# An antibody Fv against a pirin C-terminal domain-containing protein

The target is a pirin C-terminal domain-containing protein from Gammaproteobacteria.

Target sequence: MRKTFEFEVKGHNVKITNSWFSGAKLYVNGDLKDTDKTRVARGDVALLATNLGEAGFLQIKPLSTPFTVEMDAYLVVGNNSEHVYSSHKQLNQ

Starting design: VH: EVQLQESGPSLVKPSQTLSLTCSVTGDSITSDDWSWIRKFPGNKLEYMGYIDHDGDTDYHPSLKSRISITRDTSKNQYYLQLNSVTTEDTATYYCASDDKMVWGAGTTVTVSS VL: DIVLTQSPATLSVTPGDSVSLSCRASQSVYFFLHWYQQKSHESPRLLIKYATTRESGIPSRFSGSGSGTDFTLSINSVETEDFGMYFCQQSFLYPPTFGGGTKLEIK

Here is the predicted structure of the unmutated complex.
């Protein structure tokens, strides 16, 4: 399975690691913010999340497939949710 | 390419501590999770425990009272200590990468008087 | 612990035969089931990961199928280098567990 996911959002460095049994770990600027040990994720639930202060609320939706694990990240500000990272989809142009 | 090699004694007396070293090349031990697995006479395999990329550990419930897995990141090595061994600990011991699912060659340890 | 039951225990075949090896789990492991080959005096070699994904460098005559509790390793047209032990392993729940193995031997 894919082990590490890295991206930047609003000046914050985000890293997610995935382990067989230690679970998924969410780091922001090197600090561990959340963990989740869900074994099969469907891609529709924010299993990891953290507050980025003025930048908003970061949500991570893991997706388990037979071939890999994928991550989608959303930044929530007020009533708006922006898809800011995907390990398996093209987000911009 | 990641390679793993076990080293340590081939004979240990009952009640002593079994100590093994896994030397890892081709990858940093901080970039994966690393395990110890043993194969008993009769081909039964047992996952003994792991040390993750942060250095956190977890162990098989039957071994928790007498097992320790540690690492030295400067040597790119991780270690098994198994206390109070008996003849039932006679096995071939493997180190392995959990994420890459690559195993070392194995080292046979006999526990005998 | 999740128990993996492999059958048959021994499979005697002639090179060129096609075979299927069974692994059954005592509860669902979803797709977290892996297949290894181990020849005498060698380390286990990963064949199939996550039920169906063939590891790089593994010949295409090896394939995996199944999910949940029933899994199959298929070898299409067995070659002489294929004789040895085959193990399944689950990585869904801690501790990971292994099947008892199937010995593939020449008839």
């Amino acid at each position: 399975m894919r082990k590490t996911f890295e991206f930047e959002v609003k000046g914050h460095n985000v890293k997610i690691t995935n382990s067989w049994f230690s679970g998924a770990k969410l780091y922001v600027n090197g600090d561990l913010k959340d963990t989740d040990k869900t074994r099969v994720a469907r891609g529709d639930v924010a299993l990891l999340a953290t507050n980025l202060g003025e930048a908003g609320f970061l949500q991570i939706k893991p997706l388990s497939t037979p071939f890999t694990v994928e991550m989608d990240a959303y930044l929530v500000v007020g009533n708006n949710s922006e898809h800011v990272y995907s390990s398996h989809k093209q987000l911009n142009q | 390419e990641v390679q793993l090699q076990e080293s340590g004694p081939s004979l240990v007396k009952p009640s002593q501590t079994l100590s093994l070293t896994c030397s890892v090349t081709g990858d940093s031990i901080t970039s994966d999770d690393w395990s110890w697995i043993r194969k008993f006479p009769g081909n039964k395999l047992e996952y003994m425990g792991y040390i993750d990329h942060d250095g956190d550990t977890d162990y098989h419930p039957s071994l928790k009272s007498r097992i320790s897995i540690t690492r030295d990141t400067s040597k790119n090595q991780y270690y098994l200590q198994l206390n109070s061994v008996t003849t039932e600990d006679t096995a071939t011991y493997y180190c392995a990468s959990d994420d890459k699912m690559v195993w070392g060659a194995g080292t046979t340890v006999t526990v005998s008087s | 612990d999740i128990v993996l039951t492999q059958s048959p225990a021994t499979l005697s075949v002639t090179p060129g035969d096609s075979v299927s090896l069974s692994c059954r789990a005592s509860q669902s492991v979803y797709f977290f089931l892996h297949w290894y080959q181990q020849k005498s005096h060698e380390s286990p070699r990963l064949l199939i990961k996550y039920a169906t994904t063939r590891e790089s460098g593994i010949p295409s005559r090896f394939s995996g199928s199944g999910s949940g509790t029933d899994f199959t390793l298929s070898i299409n047209s067995v070659e002489t280098e294929d004789f040895g032990m085959y193990f399944c392993q689950q990585s869904f729940l801690y501790p990971p567990t292994f099947g008892g193995g199937t010995k593939l031997e020449i008839k």

All structures and binding effects described here are computed, not measured.

## Around the target's N-terminus and W20

The first candidate combines D to G at heavy position 99 with Y to G at light position 50. Its predicted grip on the target neither tightens nor loosens appreciably. (Numbering is sequential along each chain; residues not marked heavy or light are the target's.) Heavy D99 lies against K3, while light Y50 touches M1 and hydrogen-bonds to W20. The glycines only graze R2 and P66, but new salt bridges from heavy D32 and D33 to R2 may compensate. The starting sequence remains the working design.

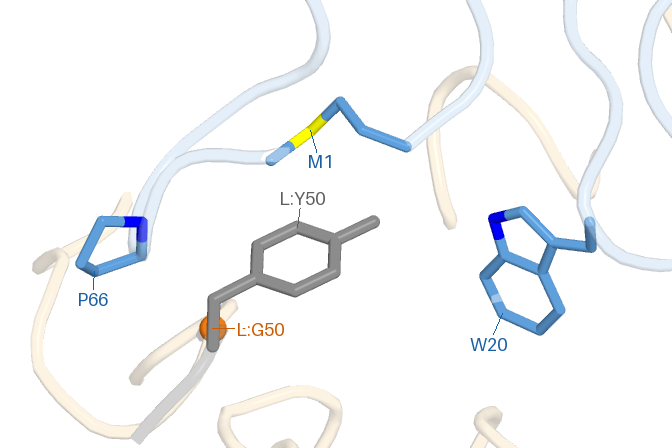
Y to G at light position 50 near M1, W20 and P66, with the old side chain gray, the new orange and target residues blue. Here and below, any dashes link polar atoms that lie close in one sampled model; the text counts only contacts that most of the models share.

Were the binder to take on Q to R at light position 89, the predicted result would be a loss of binding. Light Q89 rests against W20, and with arginine the complex cannot be modelled reliably. A longer, charged side chain probably fits poorly here.

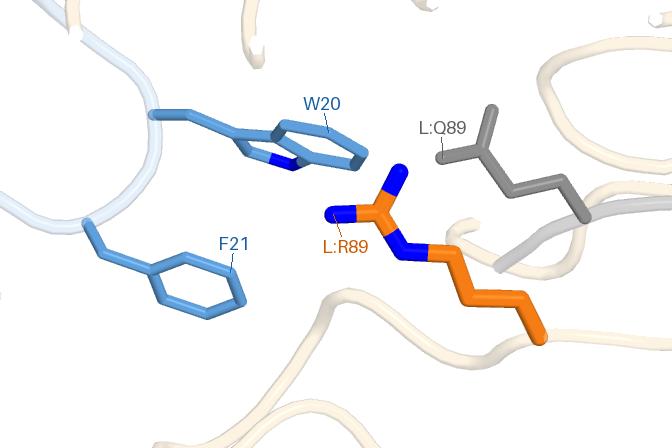
Q to R at light position 89, beside W20 and F21.

## The light-chain loops

Following F to V at light position 92, predicted affinity decreases. Light F92 lies along R39 and hydrogen-bonds to it through the backbone. The valine candidate has no dependable placement, suggesting that the ring's broad surface matters.

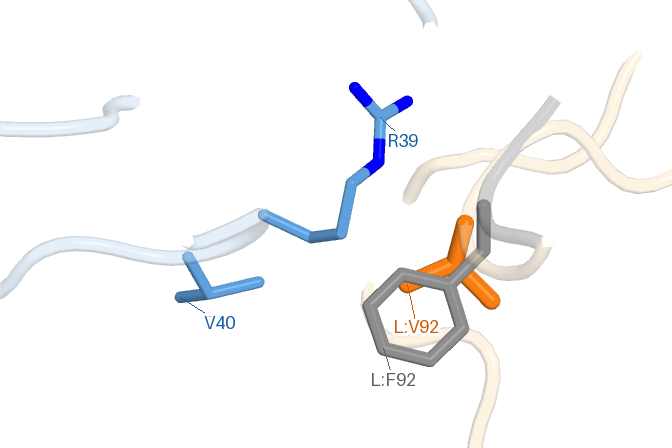
F to V at light position 92, beside R39 and V40.

The candidate with L to V at light position 93 is predicted to bind more favorably and becomes the working design. Either side chain only brushes F21, so local contacts do not explain the gain, although a hydrogen bond appears elsewhere, between heavy H53 and Y27.

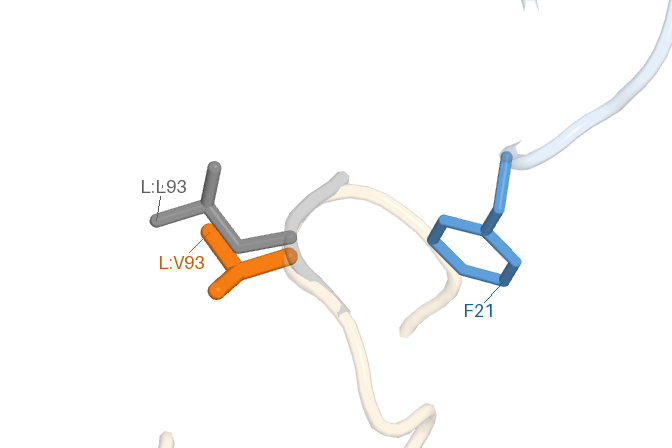
L to V at light position 93, near F21.

The next mutation is Y to F at light position 50, and the predicted outcome is a decline in binding. The ring still meets M1 but, lacking a hydroxyl, cannot hydrogen-bond to W20. Heavy-chain contacts also move from K3 toward R2. The missing hydroxyl is an incomplete explanation, since the earlier double-glycine candidate lacks it too. Tyrosine stays.

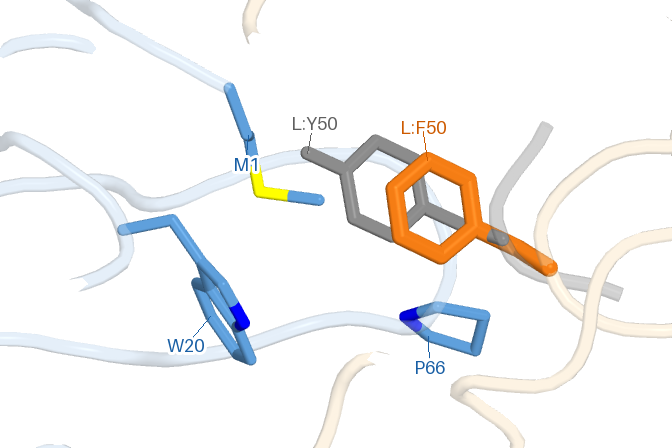
Y to F at light position 50, with M1, W20 and P66.

## Both chains around F21

With D to K at heavy position 33 and Y to R at light position 94, the modelled grip loosens sharply. Heavy D33 forms a salt bridge with K3 and a hydrogen bond to S19, while light Y94 lies against F21. No reliable complex emerges for the candidate. Lysine may repel K3 and arginine may replace the ring poorly, but their effects cannot be separated here.

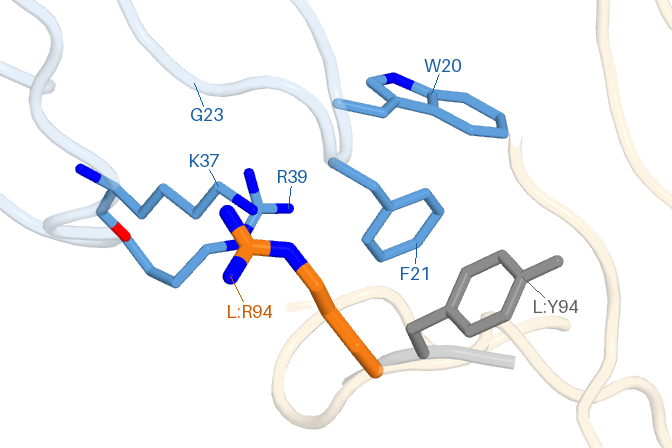
Y to R at light position 94, laid onto the earlier design's pose near W20, F21, K37 and R39.

Taking on P to N at light position 96 would bring a large predicted loss of binding. Light P96 offers F21 a nonpolar surface, which a polar amide probably cannot reproduce. The candidate's placement is uncertain.

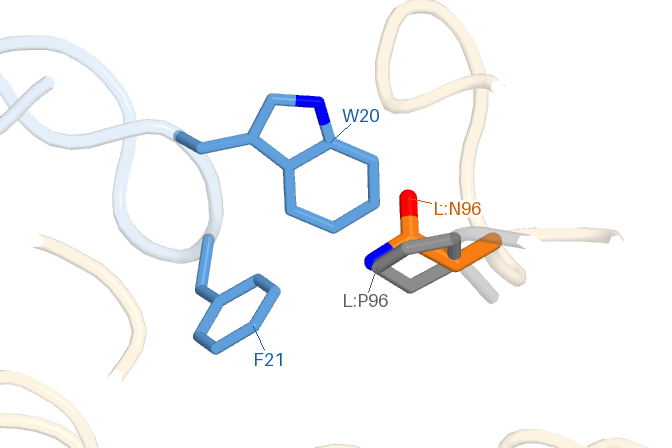
P to N at light position 96, beside W20 and F21.

After Y to L at heavy position 50, computed affinity falls steeply. Heavy Y50 both presses against F21 and hydrogen-bonds to S22. Leucine has neither a flat ring nor a hydroxyl, a plausible reason why no convincing binding arrangement emerges.

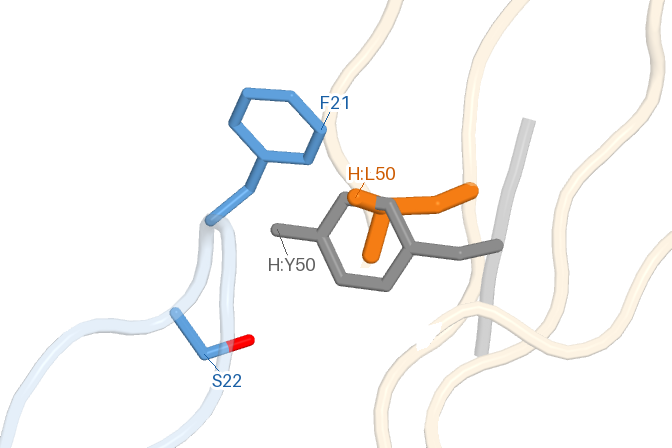
Y to L at heavy position 50, beside F21 and S22.

## From the T17 strand across to R39

The candidate with H to Y at heavy position 53 is predicted to bind less favorably than the working design. Heavy H53 touches T17 and hydrogen-bonds to both T17 and Y27. Tyrosine keeps the T17 contacts and reaches R2, but loses the bond to Y27, perhaps because its polar group sits farther out.

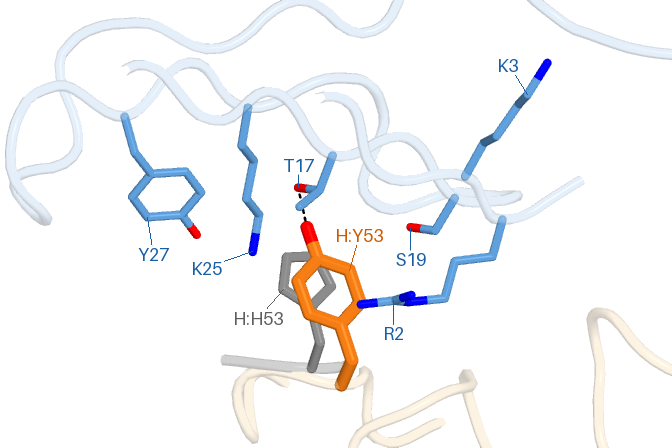
H to Y at heavy position 53, among R2, K3, T17 and Y27.

Another mutation is P to F at light position 96, and the predicted outcome is essentially no change. Phenylalanine keeps the F21 contact and adds R39, but the binder shifts: heavy Y50 leaves F21, and heavy D33 swaps K3 for R2. Taken with the asparagine result, this suggests that nonpolar character matters more than proline itself. The working design keeps proline.

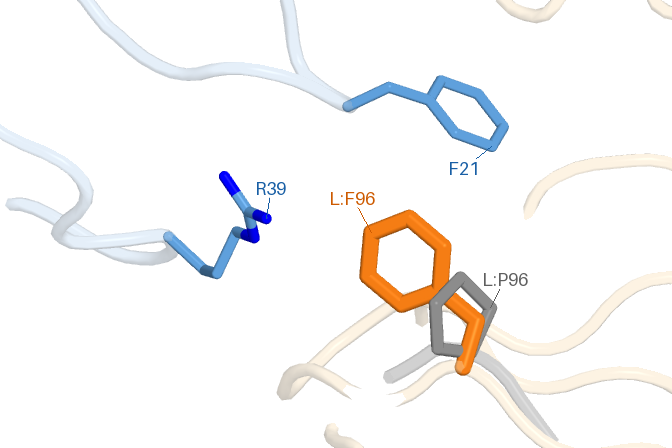
P to F at light position 96 beside F21 and R39, with the old binder laid onto the new pose.

With D to L at heavy position 33, the predicted grip loosens greatly. Leucine can supply neither the K3 salt bridge nor the S19 hydrogen bond, and the complex is no longer modelled with confidence. This single mutation points to a need for the carboxylate, consistent with the earlier lysine-containing pair.

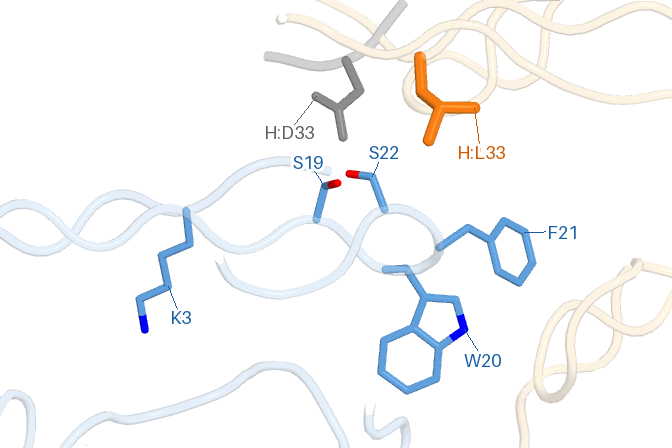
D to L at heavy position 33, near K3, S19 and S22.

## W20 and the heavy-chain loops

Were the binder to adopt S to L at light position 91, the predicted result would be a large loss of binding. Like serine, leucine touches W20 and keeps the backbone hydrogen bond to R39, and it also reaches F21. However, heavy D98 leaves W20, heavy D33 loses K3 and heavy H53 loses Y27. The extra bulk probably disturbs the wider fit.

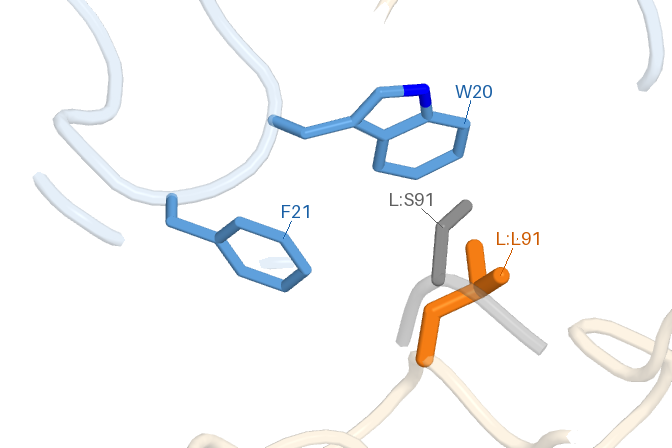
S to L at light position 91, beside W20 and F21.

Following D to E at heavy position 58 together with S to T at light position 91, predicted affinity increases, and both enter the working design. Heavy D58 has no lasting target contact, and glutamate merely grazes F21. Threonine, still small and polar, preserves serine's contacts with W20 and R39. Elsewhere, heavy D99 gains a salt bridge to K3 and heavy H53 settles against K3, while light H34 and Y50 let go of W20. Neither mutation can be credited alone.

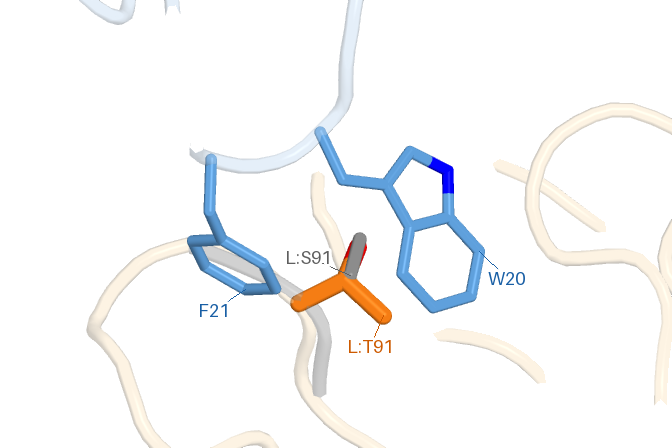
S to T at light position 91, beside W20 and F21.

The candidate with H to S at heavy position 53 is computed to bind far less favorably than the working design. Histidine now contacts K3, T17 and Y27, whereas serine only skims R2. The salt bridges from heavy D33 and D99 to K3 also disappear. With tyrosine faring poorly too, this site seems to suit histidine's particular size and hydrogen-bonding geometry.

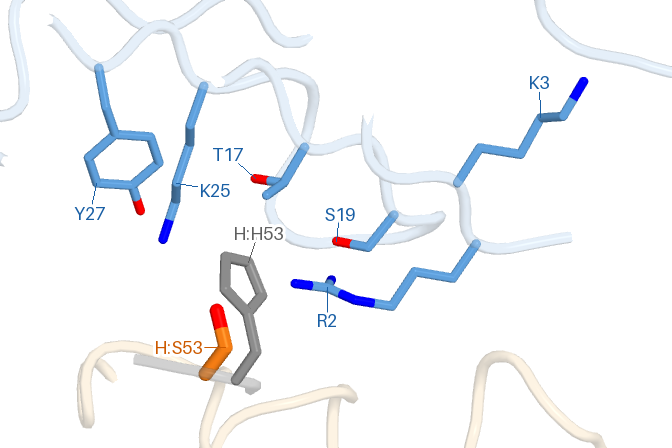
H to S at heavy position 53, among R2, K3, T17 and Y27.

The mutation D to N at heavy position 98 yields a predicted improvement and joins the working design. Both residues lie against W20, and heavy Y50 gives up some contact with S22, so added contacts do not account for the gain. A neutral amide may be cheaper than a charge to bury beside tryptophan.

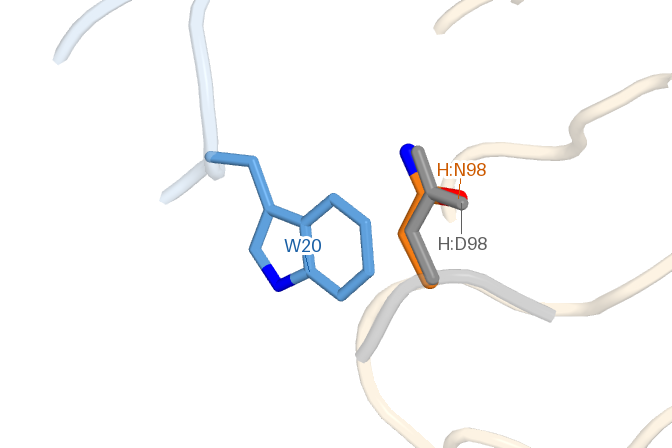
D to N at heavy position 98, beside W20.

With D to E at heavy position 52, the modelled grip loosens markedly. Glutamate keeps the S22 hydrogen bond and K25 salt bridge but no longer nestles against S22, and heavy H53 loses its bond to Y27. The longer side chain probably displaces the loop, so aspartate stays.

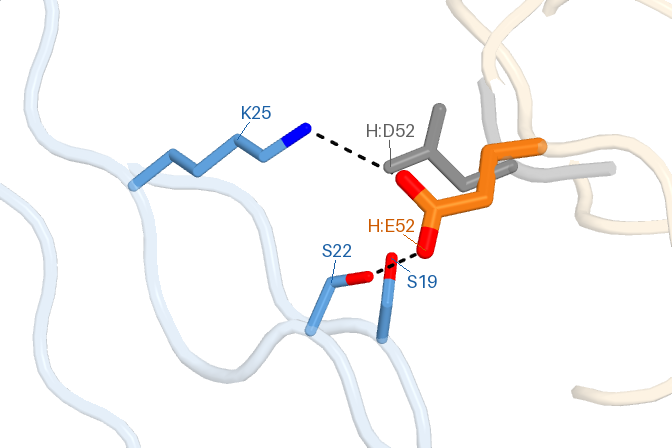
D to E at heavy position 52, with S19, S22 and K25.

## The whole interface

The best design carries L to V at light position 93, S to T at light position 91, D to E at heavy position 58 and D to N at heavy position 98. It is predicted to bind far better than the start, with a confidently modelled interface.

Final design: VH: EVQLQESGPSLVKPSQTLSLTCSVTGDSITSDDWSWIRKFPGNKLEYMGYIDHDGDTEYHPSLKSRISITRDTSKNQYYLQLNSVTTEDTATYYCASNDKMVWGAGTTVTVSS VL: DIVLTQSPATLSVTPGDSVSLSCRASQSVYFFLHWYQQKSHESPRLLIKYATTRESGIPSRFSGSGSGTDFTLSINSVETEDFGMYFCQQTFVYPPTFGGGTKLEIK

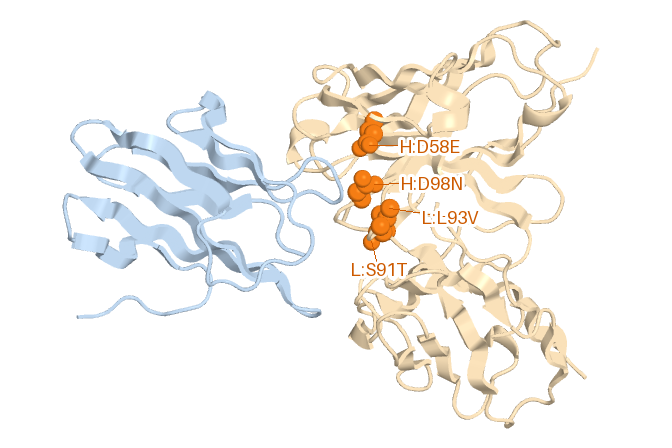
The final complex, with the target pale blue, the binder pale orange and side chains differing from the start as orange spheres.

The predictions favor a close, largely uncharged fit around the target's W20 and F21. Heavy N98, heavy M101 and the small light T91 meet W20, while heavy Y50, light Y94 and a nonpolar residue at light position 96 meet F21. Light F92 supplies a ring against R39, with valine preferred at neighboring light position 93. Light Y30, F31 and F32, never varied, cover V40 and S64 to P66, and light Y50 meets M1.

On the polar side, they favor aspartate at heavy position 33 facing K3, supported by heavy D99, and at heavy position 52 facing K25, alongside the untested heavy D54 and D56. Heavy H53 links T17 and Y27.

The models argue against removing the heavy D33 charge, lengthening heavy D52, or replacing heavy H53, either chain's Y50 or light F92 on its own. They also disfavor arginine at light position 89, a bulky residue at light position 91 and a polar one at light position 96.